# Nanobody replacements against an XRE family transcriptional regulator

The surface that the nanobody covered on its target, an XRE family transcriptional regulator (possibly one domain of it), consisted of helices and adjoining loops, with hydrophobic side chains lying beside arginines. All structures and outcomes here were model predictions, and none was checked by experiment.

Target sequence: MDKDLAHRNILSRFYQALDDLIAKKIIRGVNTYCRLYGIDRRNLTKQREDLSRSIFDVSWLVPLVSVYNISATWLLTGTGEMYT

Starting nanobody sequence: EVQLVESGGGLVQPGGSLRLSCAASGRISSGMILAWFRQAPGQEREFVAGIVLIFGNKLYADSVRGRFTNSRDNSKNTLYLQMNSLRAEDTAVYYCAAIVNVPDVDDIGESSVDYWGQGTLVTVSS

Backbone model:
């Protein structure tokens, strides 16, 4: 797997998990995630529009794992289940 | 089970300052918000300020923004509220609160709170 594909796949799973939290009404929207965890919503949106961009911050992953029980293994590798 | 104990309330003149403390103990997780609420006579308890523990992001009600500063000590067991430029309308019982999860940060209110402290009275009066 090349590095660019690995980067895009991790980000794709980040946004998939975020969307799932919203669909389950665990958070109301992307703005909730951004305001709680100090993430610039514009950057999060721009990174989603082009997964190859390098404005992603790895700290964006941390609340998914620490607060919302998203699997770190699944986020990084795509293996296993989304939730722990 | 989280235990919250406030201190530092008292009588202060308008324009004055006070610093409130909240000692937090028990099962405190990094996903929680530690917050200050206040209740004036005849009113519901209203959100004042909060800290999201995981990265320390700070939240403020519009009525106190610029005058109040919340903070957390390096040992992470004490929450502070520095209140400056106090006004008569700031008179209230101030409560420390712990919120386990909030689905909408714009709707943080009394019903969001999972654990309350006992309250400390702040009176702003000449």
């Amino acid at each position: 797997m090349d590095k660019d594909l690995a980067h895009r796949n991790i980000l794709s799973r980040f946004y998939q998990a975020l969307d799932d939290l919203i669909a389950k009404k665990i958070i109301r929207g992307v703005n909730t995630y951004c305001r709680l965890y100090g993430i610039d919503r514009r950057n999060l949106t721009k990174q989603r529009e082009d997964l190859s961009r390098s404005i992603f911050d790895v700290s964006w992953l941390v609340p998914l794992v620490s607060v919302y029980n998203i699997s770190a293994t699944w986020l990084l590798t795509g293996t296993g289940e989304m939730y722990t | 089970e989280v235990q919250l104990v406030e201190s530092g309330g008292g009588l202060v003149q308008p324009g004055g300052s006070l610093r409130l403390s909240c000692a937090a103990s028990g099962r405190i997780s990094s996903g929680m918000i530690l917050a200050w609420f206040r209740q004036a006579p005849g009113q519901e308890r209203e959100f004042v300020a909060g800290i999201v523990l995981i990265f320390g992001n700070k939240l403020y009600a519009d009525s106190v923004r610029g005058r109040f500063t919340n903070s957390r000590d390096n040992s992470k067991n004490t929450l502070y509220l520095q209140m400056n430029s106090l006004r008569a309308e700031d008179t209230a019982v101030y409560y420390c609160a712990a919120i386990v999860n909030v689905p909408d940060v714009d709707d943080i209110g009394e019903s969001s709170v999972d654990y309350w402290g006992q309250g400390t009275l702040v009176t702003v009066s000449s």

Residues were numbered sequentially along each chain, without an antibody numbering scheme. Initially, the binder's CDR2 covered the target's Leu36, Tyr37, Val62 and Pro63, while CDR3 met its Arg28, Arg35 and Leu36. Each candidate carried two binder replacements and was compared with the template, the best design up to that point.

## 1. Val52→Ile and Asp104→Arg

Note on Val52→Ile with Asp104→Arg: predicted binding fell sharply. In the template, CDR2's Val52 rested against the target's Leu36 and Tyr37, and CDR3's Asp104 formed a salt bridge with its Arg28. The candidate could not be placed reliably. Setting one arginine opposite another was a plausible cause, though the larger isoleucine may also have interfered.

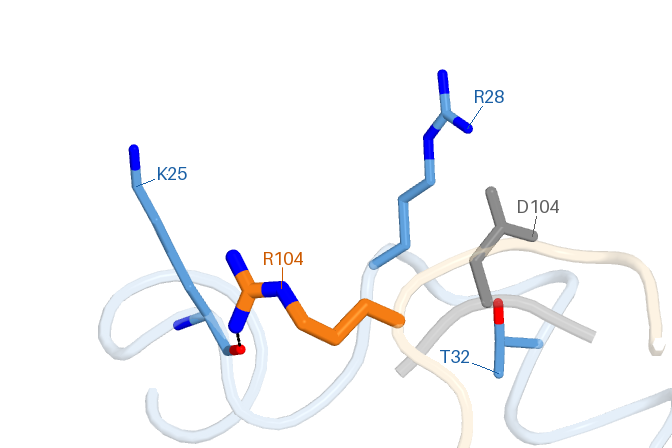
Asp104→Arg near the target's Lys25, Arg28 and Thr32, with the old side chain gray, the new one orange and target residues blue. Each close-up shows one of several predicted models, with close polar atoms joined by dashes; the text follows the consensus of the predictions, so the two can differ.

## 2. Gly31→Met and Ile33→Val

As long as Gly31→Met and Ile33→Val were included, the binder was expected to underperform the template badly. These CDR1 positions had only grazed the target's Val67 and Leu36, respectively, and no dependable complex emerged. Such slight contacts explained little, although replacing glycine may have restricted the loop's shape.

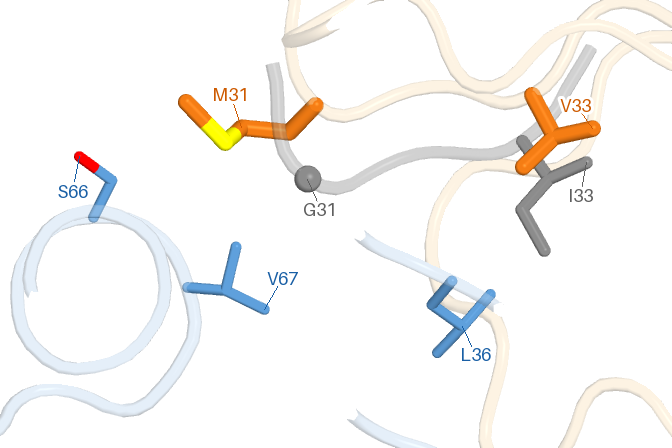
Gly31→Met and Ile33→Val with the target's Leu36, Ser66 and Val67.

## 3. Val105→Asp and Asp106→Tyr

The Val105→Asp, Asp106→Tyr mutant was predicted to bind far less avidly than the template. In CDR3, Val105 had lain against the target's Arg35 and Leu36, while Asp106 paired with the charge of Arg35. The new binding mode was uncertain. Moving the acid back one position probably both broke that pair and put a charge beside leucine.

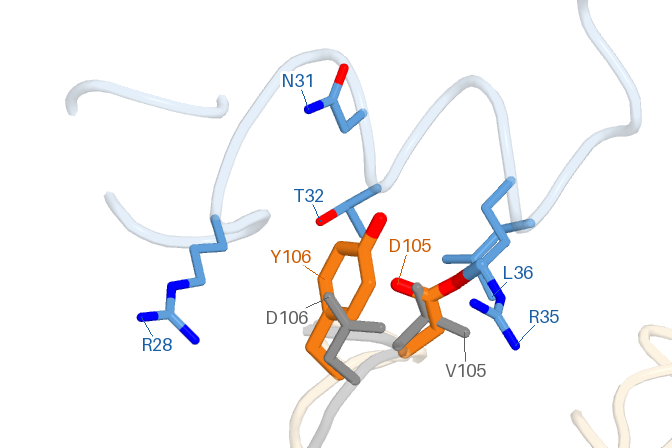
Val105→Asp and Asp106→Tyr with the target's Arg28, Asn31, Thr32, Arg35 and Leu36.

## 4. Val102→Phe and Asp106→Leu

With Val102→Phe and Asp106→Leu in place, modelled binding dropped steeply. CDR3's Val102 had touched the target's Leu36, but the candidate had no trustworthy placement. Phenylalanine may have been too bulky there, and leucine could not reproduce the salt bridge to the target's Arg35.

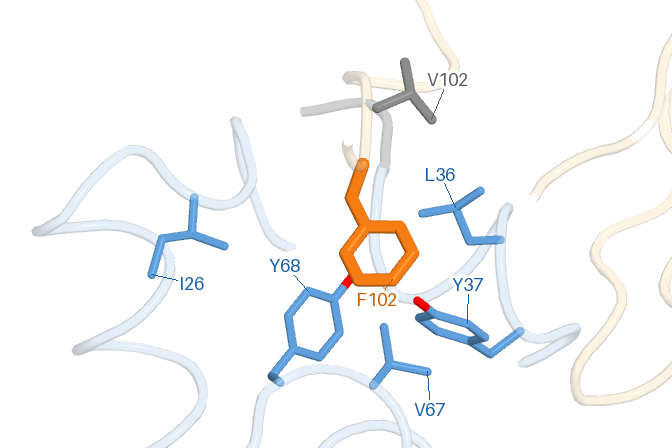
Val102→Phe among the target's Ile26, Leu36, Tyr37, Val67 and Tyr68.

## 5. Gly31→Phe and Val105→Ala

Note on Gly31→Phe with Val105→Ala: computed binding went down heavily. The binder's Phe31 found no lasting contact, and Ala105 merely brushed the target's Arg28 and Thr32, giving up Arg35 and Leu36. The nanobody shifted, pulling its Val52 and Ile54 off the target's Tyr37. New contacts, including binder Met32 with Tyr37, apparently did not compensate.

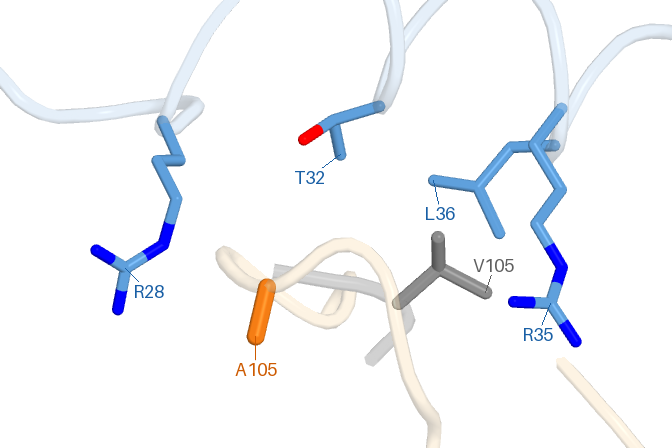
Val105→Ala beside the target's Arg28, Thr32, Arg35 and Leu36.

## 6. Phe55→Met and Asp106→His

As long as Phe55→Met and Asp106→His were present, the binder was predicted to trail the template. In CDR2, Met55 kept phenylalanine's contacts with the target's Tyr37, Val62 and Pro63 and also reached Ser59. His106 made no consistent contact, so the lost salt bridge to the target's Arg35 was the likelier cause, though other CDR2 contacts also rearranged.

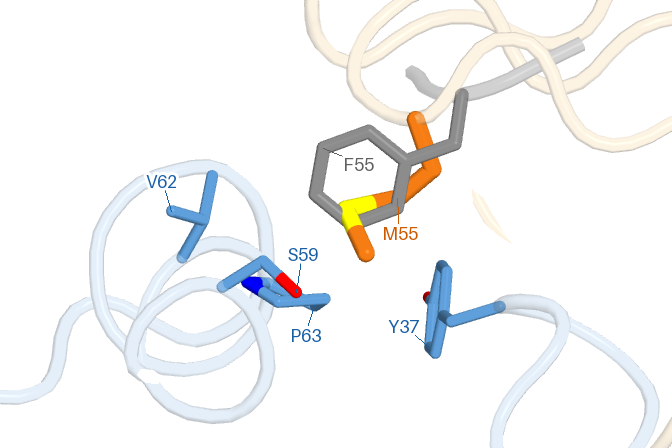
Phe55→Met with the target's Tyr37, Ser59, Val62 and Pro63.

## 7. Asp104→Gly and Asp106→Ser

The Asp104→Gly, Asp106→Ser mutant was expected to bind much less avidly than the template. Both salt bridges vanished, and the new residues only skimmed the target around Arg28. The binder's Pro103 also lost its backbone hydrogen bond to Arg28, and its Val105 left the target's Arg35 and Leu36. This suggested that the acids helped seat the surrounding loop.

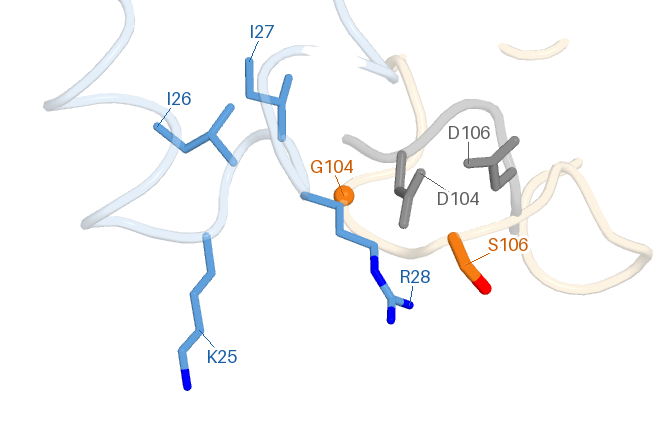
Asp104→Gly and Asp106→Ser near the target's Lys25, Ile26, Ile27 and Arg28, with the old binder laid onto the new pose.

## 8. Phe55→Tyr and Asp107→Trp

With Phe55→Tyr and Asp107→Trp in place, predicted binding fell a long way, and the docking became unreliable. Tyrosine brought a hydroxyl to the largely nonpolar patch at the target's Val62 and Pro63, which may have been costly. CDR3's Asp107 had no regular target contact, so the contacts could not explain any effect of tryptophan.

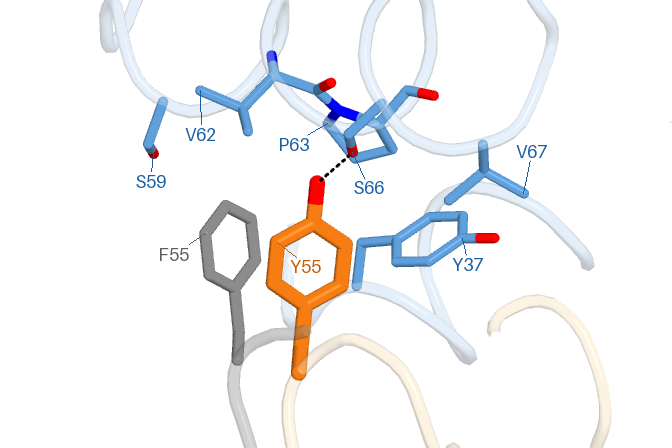
Phe55→Tyr with the target's Tyr37, Ser59, Val62, Pro63, Ser66 and Val67.

## 9. Asn57→Asp and Asp104→Thr

Note on Asn57→Asp with Asp104→Thr: modelled binding declined severely. CDR2's Asn57 had hydrogen-bonded to the backbone of the target's Arg35, and aspartate lacks its donor group. Threonine also removed the charge facing the target's Arg28. Either loss could have mattered, but the predicted complex was too uncertain to tell.

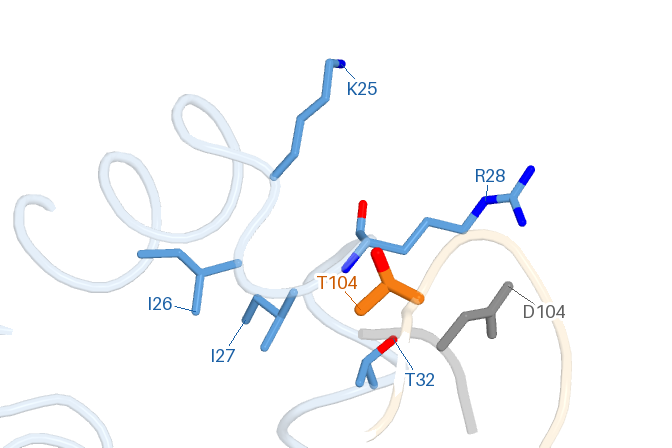
Asp104→Thr near the target's Lys25, Ile26, Ile27, Arg28 and Thr32, with the candidate laid onto the template's pose.

## 10. Ile33→Tyr and Asp104→Ser

As long as Ile33→Tyr and Asp104→Ser were included, the binder was expected to fall far short of the template. No credible arrangement was found. Serine was another residue unable to pair with the charge of the target's Arg28, while tyrosine added bulk where isoleucine had scarcely met the target's Leu36.

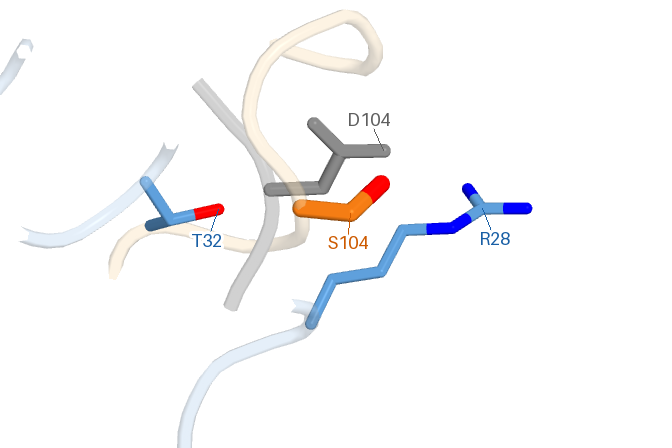
Asp104→Ser near the target's Arg28 and Thr32, with the candidate laid onto the template's pose.

## 11. Val102→Pro and Val105→Ile

The Val102→Pro, Val105→Ile mutant was predicted to bind less avidly than the template. Pro102 still touched the target's Leu36, but Ile105 kept only Arg35. The binder's Asp104 gained a hydrogen bond to the target's Thr32, while its Pro103 lost the backbone bond to Arg28. Retaining hydrophobic character seemed insufficient when the loop's shape changed.

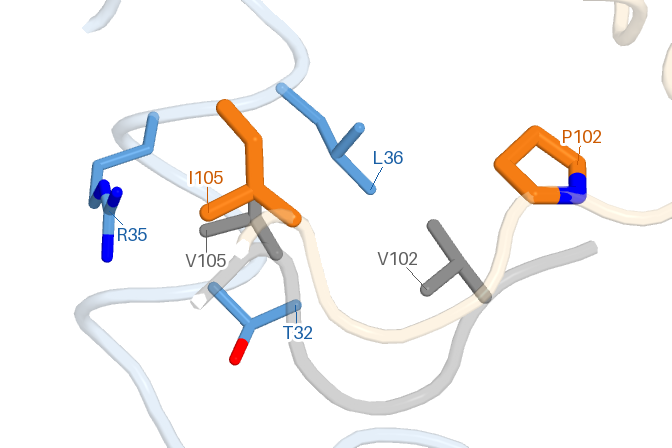
Val102→Pro and Val105→Ile with the target's Thr32, Arg35 and Leu36.

## 12. Ile33→Val and Ile54→Val

With Ile33→Val and Ile54→Val in place, computed binding rose, and this candidate became the template. Val33 made no persistent contact, and CDR2's Val54 kept the target's Tyr37 but released Val62 and Pro63. The binder's Val105 newly touched the target's Thr32; otherwise the contacts did not explain the gain. Since Ile33→Val was tolerated here, Gly31→Met became the likelier liability in candidate 2.

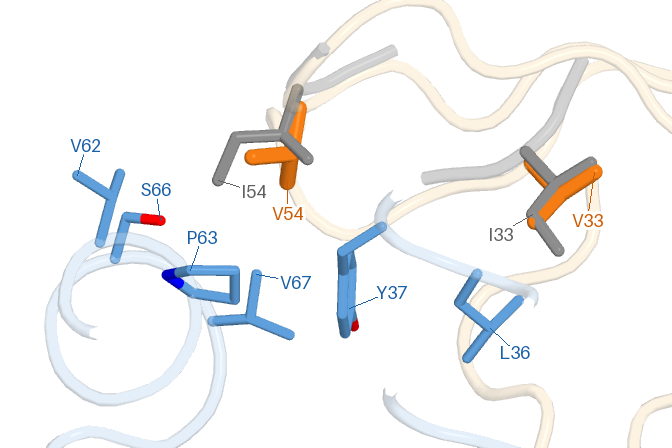
Ile33→Val and Ile54→Val with the target's Leu36, Tyr37, Val62, Pro63, Ser66 and Val67.

## 13. Val52→Tyr and Val54→Asn

Note on Val52→Tyr with Val54→Asn: predicted binding dropped drastically. Both valines had rested on the target's Tyr37, with Val52 also meeting Leu36, and the candidate lacked a convincing docked position. A large ring may have crowded this patch, while a polar amide probably suited it poorly.

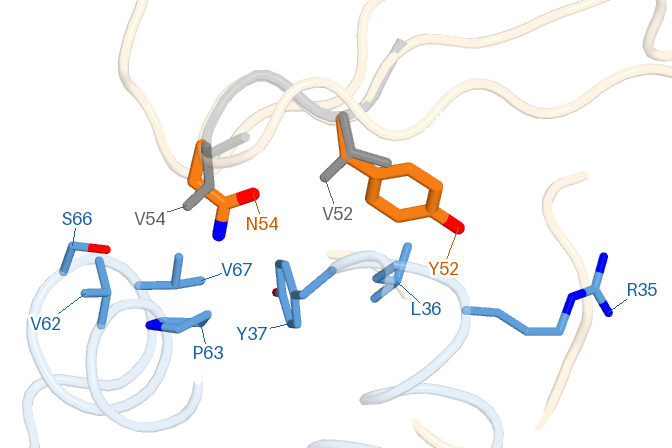
Val52→Tyr and Val54→Asn near the target's Arg35, Leu36, Tyr37, Val62 and Pro63, with the candidate laid onto the template's pose.

## 14. Val54→Leu and Pro103→Arg

As long as Val54→Leu and Pro103→Arg were included, the binder was expected to outbind the template, and both were carried forward. Leu54 regained the target's Val62 and Pro63. CDR3's Arg103 kept the backbone bond to the target's Arg28, lay along Lys25 and Ile27, and hydrogen-bonded to the Lys25 backbone. The wider coverage apparently outweighed having a like charge near that lysine.

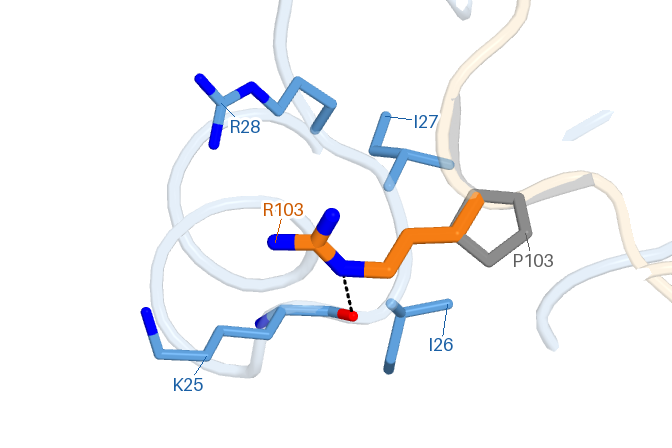
Pro103→Arg with the target's Lys25, Ile26, Ile27 and Arg28.

## 15. Asn101→Ile and Arg103→Ile

The Asn101→Ile, Arg103→Ile mutant was predicted to bind about as well as the template, which was retained. In CDR3, Asn101 had only brushed the target's Val67, whereas Ile101 leaned against Tyr68. Ile103 kept the target's Ile27 and the Arg28 backbone bond but shed both the Lys25 contacts and the repulsion. Gains and losses may have cancelled.

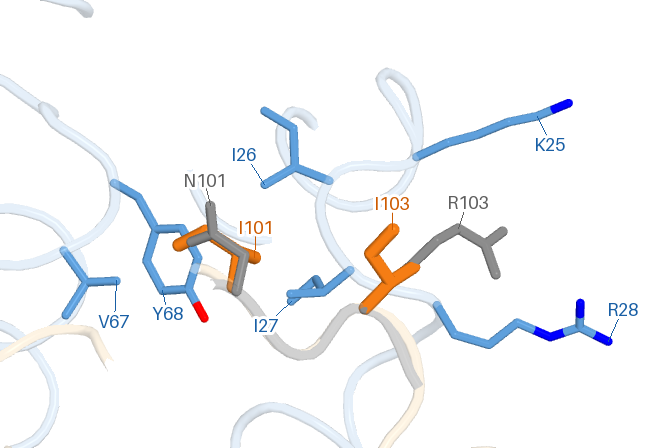
Asn101→Ile and Arg103→Ile with the target's Lys25, Ile26, Ile27, Arg28, Val67 and Tyr68.

## 16. Asn101→Leu and Arg103→Tyr

With Asn101→Leu and Arg103→Tyr in place, modelled binding rose, making this the new template. Leu101 met the target's Tyr68, and Tyr103 spread across its Lys25, Ile26, Ile27 and Arg28 while preserving the backbone bond. A broad, uncharged ring plausibly covered this loop without repelling it, although the two replacements' contributions were not separated.

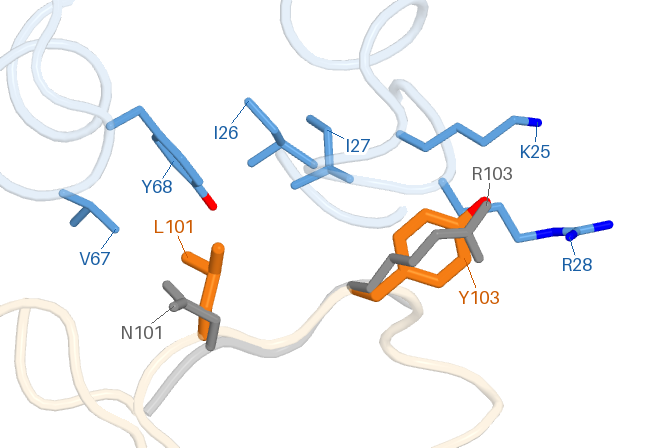
Asn101→Leu and Arg103→Tyr with the target's Lys25, Ile26, Ile27, Arg28, Val67 and Tyr68.

## 17. Phe55→Gln and Asp104→Glu

Note on Phe55→Gln with Asp104→Glu: computed binding went down, and the template stood. Gln55 only grazed the hydrophobic patch that phenylalanine had covered. Glu104 still touched the target's Arg28 and hydrogen-bonded to Thr32, but the salt bridge was gone. Keeping the charge thus appeared insufficient to preserve that pairing.

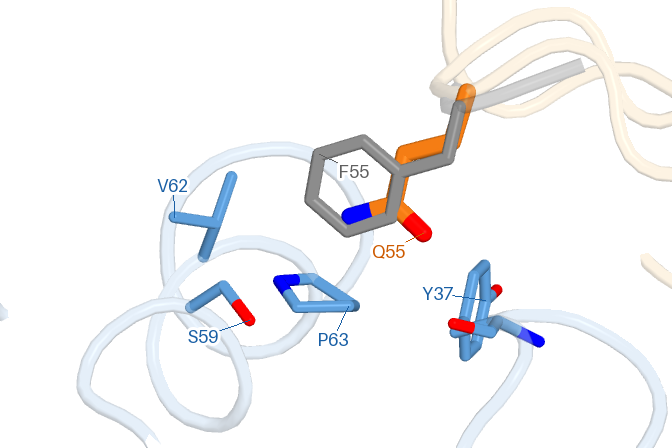
Phe55→Gln with the target's Tyr37, Ser59, Val62 and Pro63.

## The resulting design and what the target favored

Candidate 16 was the best overall, with a confidently modelled interface and far better predicted binding than the starting nanobody. Its net changes were Ile33→Val, Ile54→Leu, Asn101→Leu and Pro103→Tyr.

Final nanobody sequence: EVQLVESGGGLVQPGGSLRLSCAASGRISSGMVLAWFRQAPGQEREFVAGIVLLFGNKLYADSVRGRFTNSRDNSKNTLYLQMNSLRAEDTAVYYCAAIVLVYDVDDIGESSVDYWGQGTLVTVSS

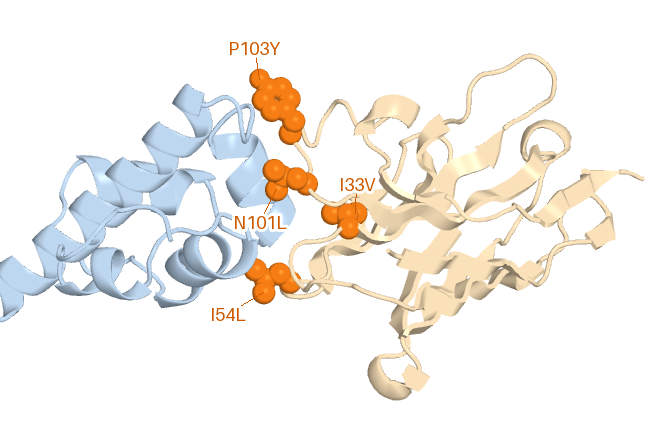
The whole final complex, with the target pale blue, the binder pale orange and side chains that differ from the start as orange spheres.

Because replacements came in pairs, preferences at single positions remained inferences. In CDR2, the predictions favored compact Val52, aliphatic Leu54 and aromatic Phe55 over the target's Leu36, Tyr37, Val62 and Pro63, with the binder's Asn57 bonding to the Arg35 backbone.

In CDR3, they favored Asp104 and Asp106 opposite the target's Arg28 and Arg35, with Val102 and Val105 against its Leu36. Room for improvement appeared at binder position 101, where leucine reached the target's Tyr68, and at 103, where tyrosine covered the Lys25–Arg28 loop and kept its backbone bond.

The predictions argued against replacing either of those aspartates, enlarging the binder's Gly31 or Val52, reshaping its Val102 or Val105, and putting polar groups at its positions 54 and 55.